The target is a bacterial DUF2917 domain-containing protein.

Target sequence: MDLRLLAEGPSFRLVAASVHGILWLQTHFESEHWELLAEGHVIVSRSDAETLMFDASEAGLNVSPLPSLSPTQHA

Starting nanobody, numbered sequentially along the chain: DVQLVESGGGVVQPGGSLRLSCVASGYTVSELVTGWYRQAPGKEREKVAHITTNGRTYYADSAKGRFTISRDESKNTVYLQMNSLRPEDTAAYYCRAFDIDDLSTYWGQGTLVTVSS

All structures and binding effects here are computed, and none has been tested experimentally.

## Step 1: Positions 34 and 56

We begin with the binder's Thr34 to Lys and Arg56 to Leu, and computed binding goes up. In CDR1, residue 34 only grazes target Phe54 either way. In CDR2, Leu56 stays against target Ser47 but gives up arginine's salt bridge to Asp48, and binder Ile100 loses some contact with target Leu66. These losses don't explain the gain. Both swaps enter the working design.

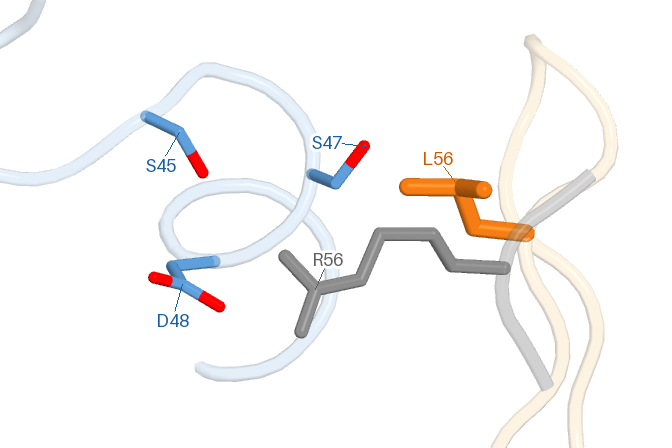
Arg56 to Leu near target Ser45, Ser47 and Asp48, with the old side chain gray, the new one orange and target residues blue. Each close-up shows one of several predicted models, with close polar atoms joined by dashes; a bond that most other predictions lack is treated as absent in the text.

## Step 2: Positions 34 and 53

Lys34 to Asp with Thr53 to Arg is predicted to weaken binding sharply, leaving no reliable model of the complex. Thr53, in CDR2, had hydrogen-bonded to target Glu50 through both backbone and side chain. A long arginine may not reproduce that close fit despite its complementary charge, though the charge reversal at 34 could also be responsible. We keep neither.

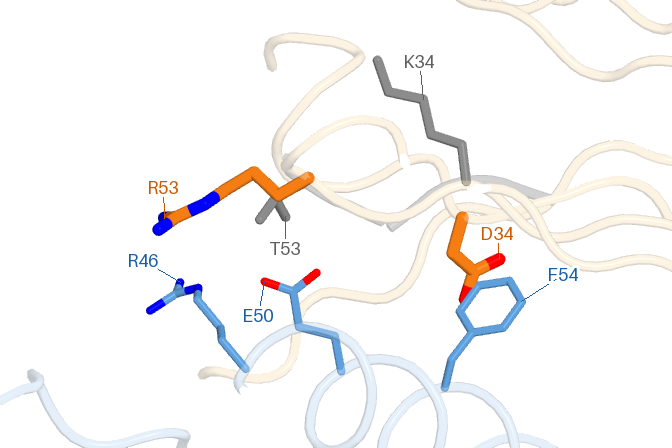
Thr53 to Arg and Lys34 to Asp, laid onto the earlier pose, near target Arg46, Glu50 and Phe54.

## Step 3: Positions 52 and 98

With Thr52 to Ile and Phe98 to Ser, computed binding falls steeply, and the binder's placement becomes uncertain. Thr52 had rested against target Ser47 and Glu50, while Phe98, in CDR3, covered Met53, Phe54 and Ser57. Serine would probably leave that largely hydrophobic patch bare, and isoleucine may crowd its site. Both are dropped.

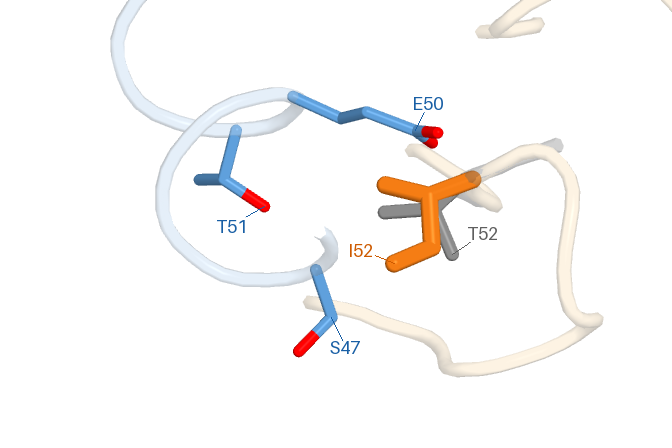
Thr52 to Ile beside target Ser47, Glu50 and Thr51.

## Step 4: Positions 56 and 98

Leu56 to Arg with Phe98 to Leu leaves predicted binding about level. The returning arginine touches target Ser47 without recovering its salt bridge. Leu98 loses target Ser57 but holds Met53 and Phe54, suggesting that a smaller hydrophobic group can serve. Nearby, binder Leu103 reaches Met53, and Ile100 gains a backbone hydrogen bond to target Leu66. The working design stays as it is.

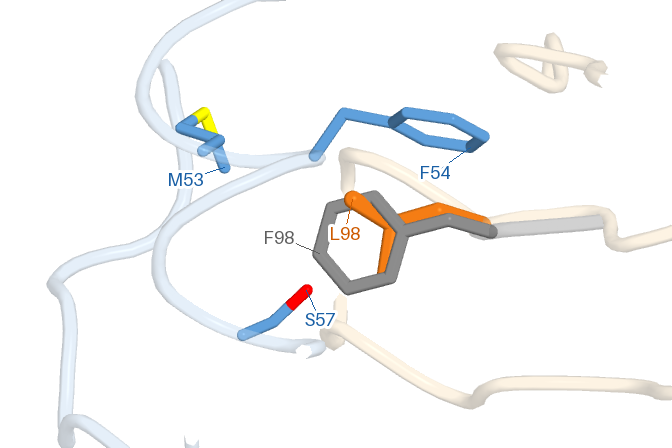
Phe98 to Leu beside target Met53, Phe54 and Ser57.

## Step 5: Position 101

Asp101 to Tyr, alone, is predicted to strengthen binding. This CDR3 aspartate had only brushed target Pro65. Tyrosine lies against Leu66 and Ser68 and hydrogen-bonds to Arg46, while binder Ile100 gains side-chain contact and a backbone hydrogen bond with Leu66. A ring with a polar tip seems to suit this site, covering the loop while reaching the helix. We carry it forward.

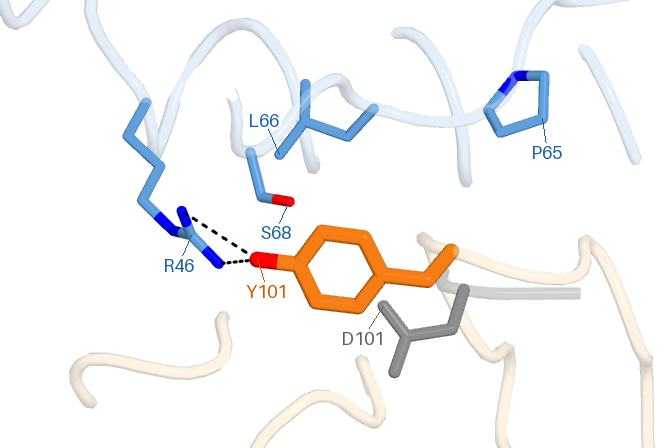
Asp101 to Tyr among target Arg46, Pro65, Leu66 and Ser68.

## Step 6: Positions 52 and 103

Thr52 to Val plus Leu103 to Ile is expected to give a stronger binder. Val52 touches target Ser47 and Glu50 as threonine did, and Ile103, in CDR3, follows leucine along target Val63, Ser64 and Pro65. Binder Asn54 loses its hydrogen bond to Ser47. A subtly better fit is possible, but the contacts don't show why. Both swaps join the working design.

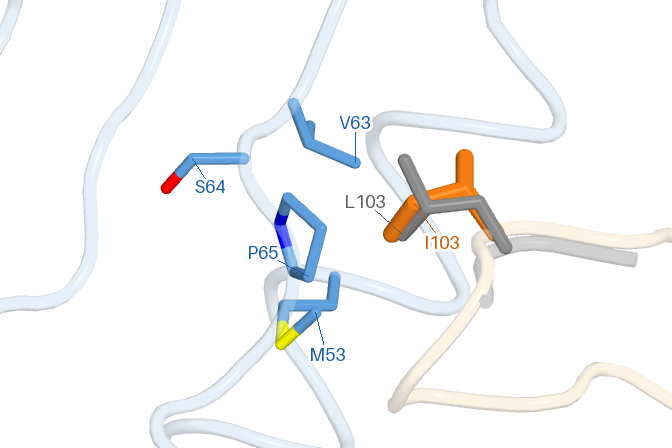
Leu103 to Ile near target Met53, Val63, Ser64 and Pro65.

## Step 7: Position 33

Val33 to Phe sends computed binding far down. Both side chains meet target Glu50 and Phe54 from CDR1, so the ring finds no new partner. The likely problem is too much bulk against the helix, in a space valine already fills. Valine stays.

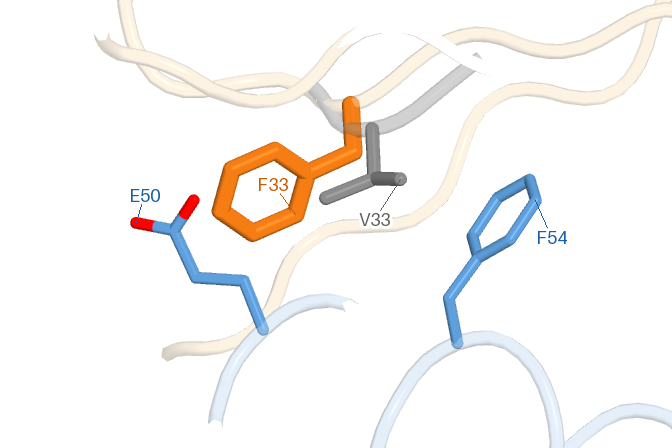
Val33 to Phe against target Glu50 and Phe54.

## Step 8: Positions 35 and 98

Gly35 to Trp with Phe98 to Tyr is expected to make a much weaker binder, and no dependable complex emerges. Gly35 had sat just within reach of target Phe54, where tryptophan may have no room. Tyr98 would also bring a hydroxyl toward the patch around Met53. We can't separate these effects, and we discard both swaps.

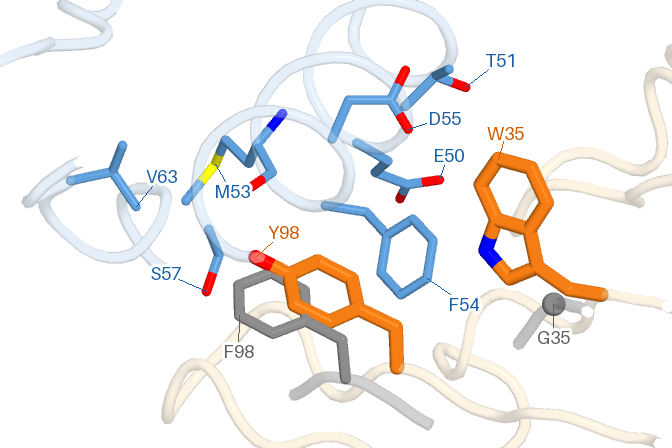
Phe98 to Tyr and Gly35 to Trp near target Met53, Phe54 and Ser57.

## Step 9: Positions 52 and 100

After Val52 to Thr and Ile100 to Pro, computed binding hardly moves. Thr52 keeps the same partners, and binder Asn54 regains its bond to target Ser47. In CDR3, Pro100 loses target Glu50 but retains Met53 and Leu66, including the backbone hydrogen bond. Since proline has no amide hydrogen, that bond presumably uses its carbonyl. Binder Ile103 also slips off target Val63. Neither swap is adopted.

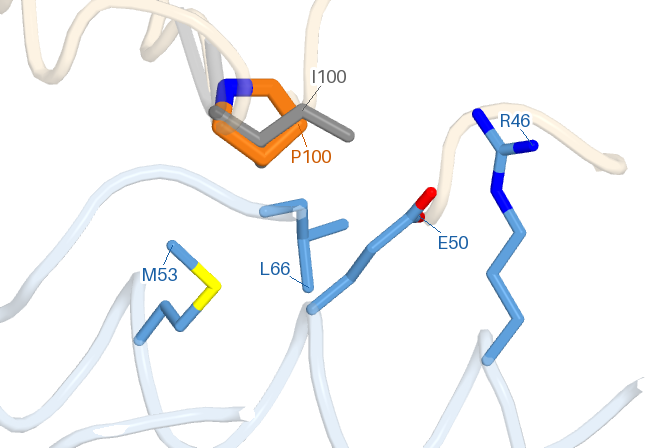
Ile100 to Pro near target Arg46, Glu50, Met53 and Leu66.

## Step 10: Positions 33 and 96

Pairing Val33 to Leu with Arg96 to Lys lowers computed binding. Leu33 still meets target Glu50 and Phe54. Lys96, in CDR3, preserves arginine's hydrogen bonds to target Ser57 and the Phe54 backbone, and turns a contact with Glu58 into a salt bridge. Crowding at 33 would fit the phenylalanine result, but losing arginine's broad, flat tip may matter too. We keep Val33 and Arg96.

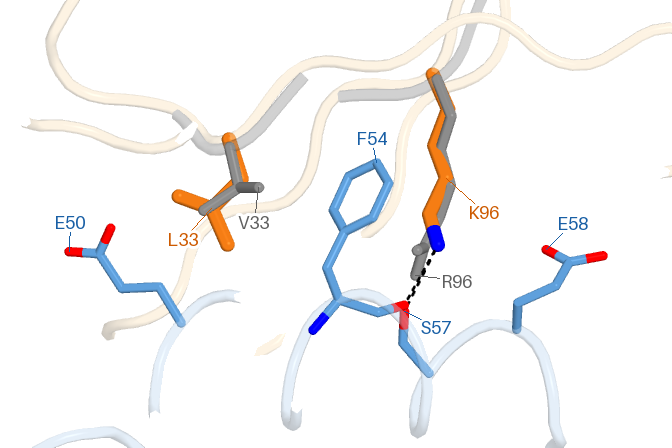
Arg96 to Lys and Val33 to Leu near target Glu50, Phe54, Ser57 and Glu58.

## Step 11: Positions 58 and 100

Tyr58 to His with Ile100 to Pro ranks about even with the working design. In CDR2, Tyr58 had hydrogen-bonded to target Ser47, whereas the shorter histidine only skims Thr51. Pro100 again loses Glu50 while holding Met53 and Leu66. The bond to Ser47 appears dispensable in this pairing, but we carry neither swap forward.

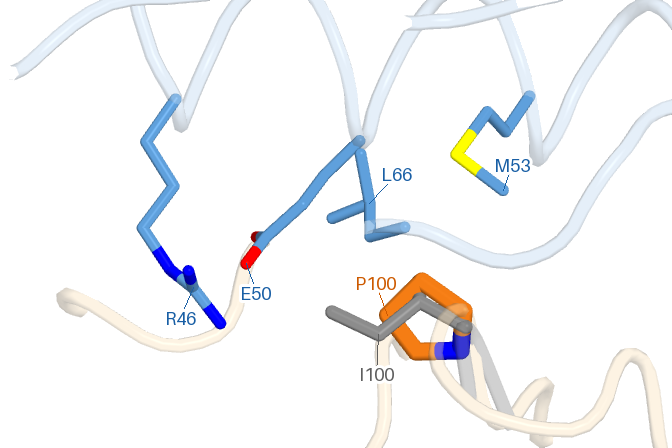
Ile100 to Pro beside target Arg46, Glu50, Met53 and Leu66.

## Step 12: Positions 98 and 102

Phe98 to Leu with Asp102 to Thr makes little difference to predicted binding. Leu98 once more covers target Met53 and Phe54 without reaching Ser57. Neither side chain at 102 engages the target consistently, which may be why removing its charge goes unnoticed. The working design is unchanged.

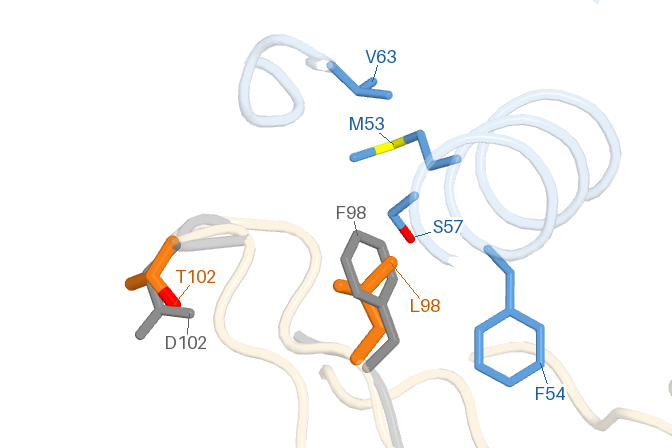
Phe98 to Leu and Asp102 to Thr, with target Met53, Phe54, Ser57 and Val63.

## Step 13: Positions 98 and 103

Computed binding holds steady for Phe98 to Leu with Ile103 to Met. Leu98 again loses target Ser57, while the longer, flexible methionine adds target Met53 to its contacts with Val63, Ser64 and Pro65. This hydrophobic area seems to accept several shapes, with no net reward here for the extra reach. We pass on both.

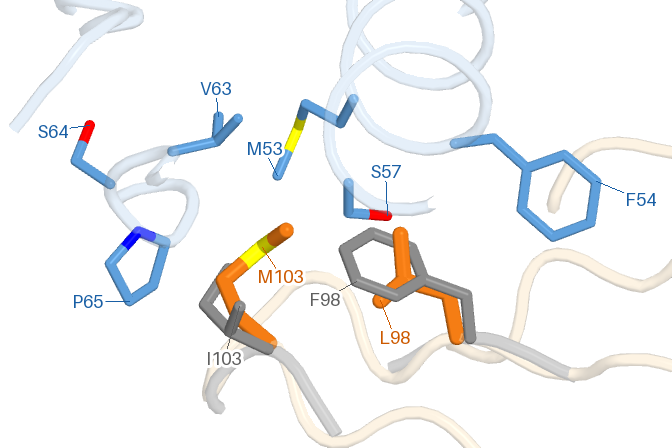
Ile103 to Met and Phe98 to Leu near target Met53, Phe54, Val63 and Pro65.

## Step 14: Position 52

Val52 to Thr, by itself, leaves computed binding essentially unchanged. These similarly shaped side chains both touch target Ser47 and Glu50, so the hydroxyl seems to matter little. That points to Ile103 as the likelier source of the gain in step 6. We retain valine.

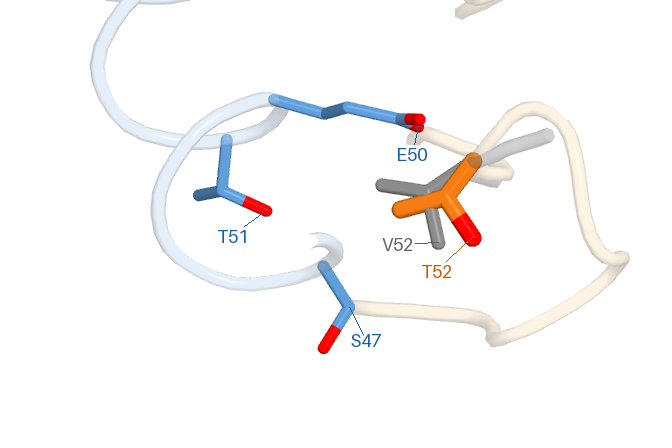
Val52 to Thr beside target Ser47, Glu50 and Thr51.

## Step 15: Position 33

Val33 to Tyr is predicted to weaken binding greatly, and the model cannot place the binder with confidence. Valine's position against target Glu50 and Phe54 probably has no space for a ring, even one that can hydrogen-bond. This agrees with the phenylalanine and leucine variants, and valine stays.

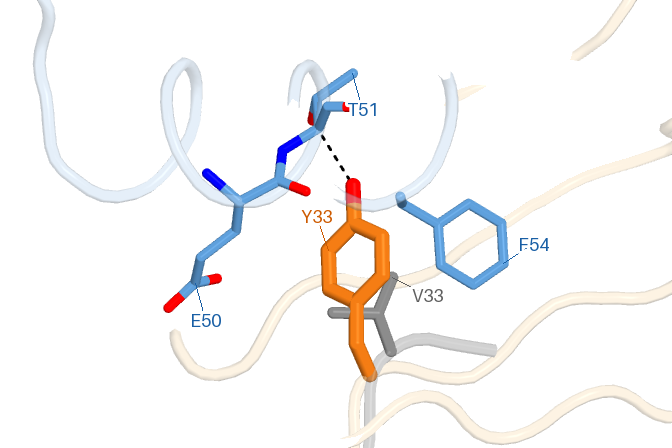
Val33 to Tyr near target Glu50, Thr51 and Phe54.

## Step 16: Positions 50 and 103

His50 to Asp with Ile103 to Val ranks far lower in predicted binding. In CDR2, Asp50 keeps histidine's hydrogen bond to target Thr51 and its contact with Phe54, but fits less closely against Thr51 and puts negative charge near Asp55. The shorter Val103 retains only target Pro65. Repulsion and lost coverage could both contribute, and new contacts from binder Lys47, Val52 and Tyr58 don't compensate. Both swaps are set aside.

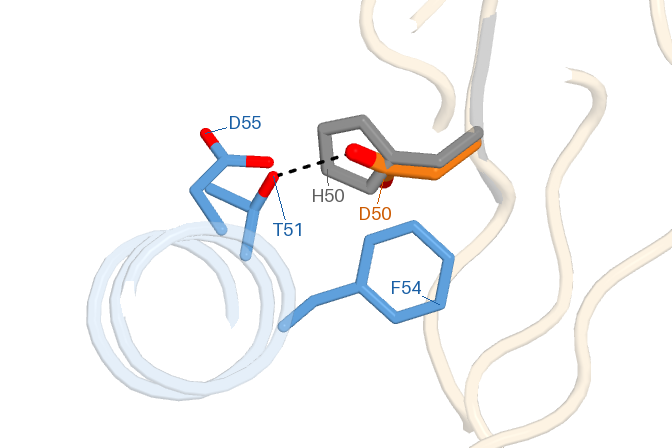
His50 to Asp near target Thr51, Phe54 and Asp55.

## Step 17: Positions 50 and 96

His50 to Phe with Arg96 to Ile brings a large drop in computed binding, with no trustworthy bound arrangement. His50 had hydrogen-bonded to target Thr51, and Arg96 to Ser57 and the Phe54 backbone. Neither replacement side chain can make those bonds, so the surroundings of Phe54 probably need polar partners too. We keep neither.

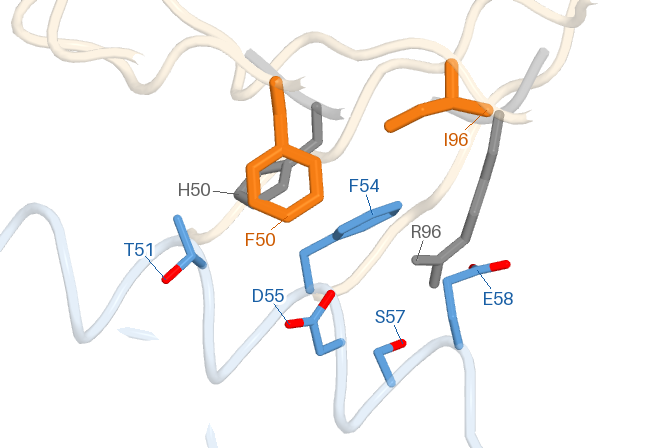
Arg96 to Ile and His50 to Phe near target Thr51, Phe54, Ser57 and Glu58.

## The design and its target

The best design overall comes from step 6 and carries Thr34 to Lys, Thr52 to Val, Arg56 to Leu, Asp101 to Tyr and Leu103 to Ile. It is predicted to bind far more strongly than the start, with moderate confidence in the modeled interface.

Final sequence: DVQLVESGGGVVQPGGSLRLSCVASGYTVSELVKGWYRQAPGKEREKVAHIVTNGLTYYADSAKGRFTISRDESKNTVYLQMNSLRPEDTAAYYCRAFDIYDISTYWGQGTLVTVSS

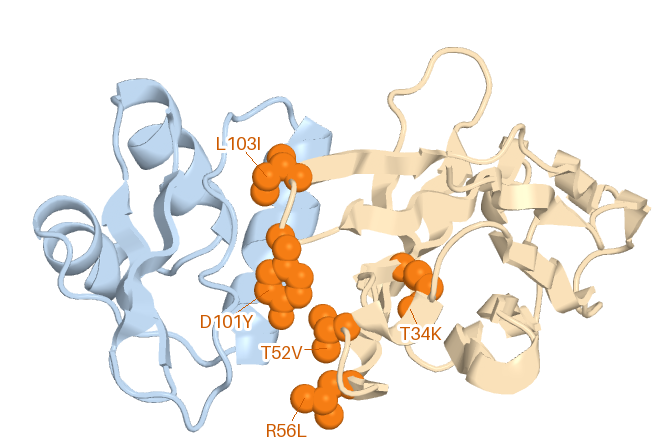
The final complex, with the target pale blue, the binder pale orange and side chains changed from the start as orange spheres.

So what does this target want? The predictions favor a close fit around its helical Phe54, with a compact valine at binder position 33 and a hydrophobic residue, phenylalanine or leucine, at 98. Around these, they favor keeping the binder's hydrogen-bonding Thr53, His50 and Arg96, which meet target Glu50, Thr51 and Ser57, respectively. The framework, never varied here, adds salt bridges from Arg45 to target Glu58 and from Lys47 to target Asp55, plus aromatic contacts from Tyr37 and Trp107.

Along the target's loop, the models favor isoleucine or proline at binder 100, with a backbone bond to Leu66, and a hydrophobic side chain at 103 long enough to span Val63 to Pro65. Tyrosine at 101, linking that loop to target Arg46, is the clearest single gain. Binder position 52 accepts valine or threonine.

Above all, the predictions argue against aromatic rings at binder position 33. More tentatively, because these swaps came in pairs, they discourage bulk at 35, arginine at 53, serine at 98, negative charge near target Asp55, and purely hydrophobic replacements at 50 and 96.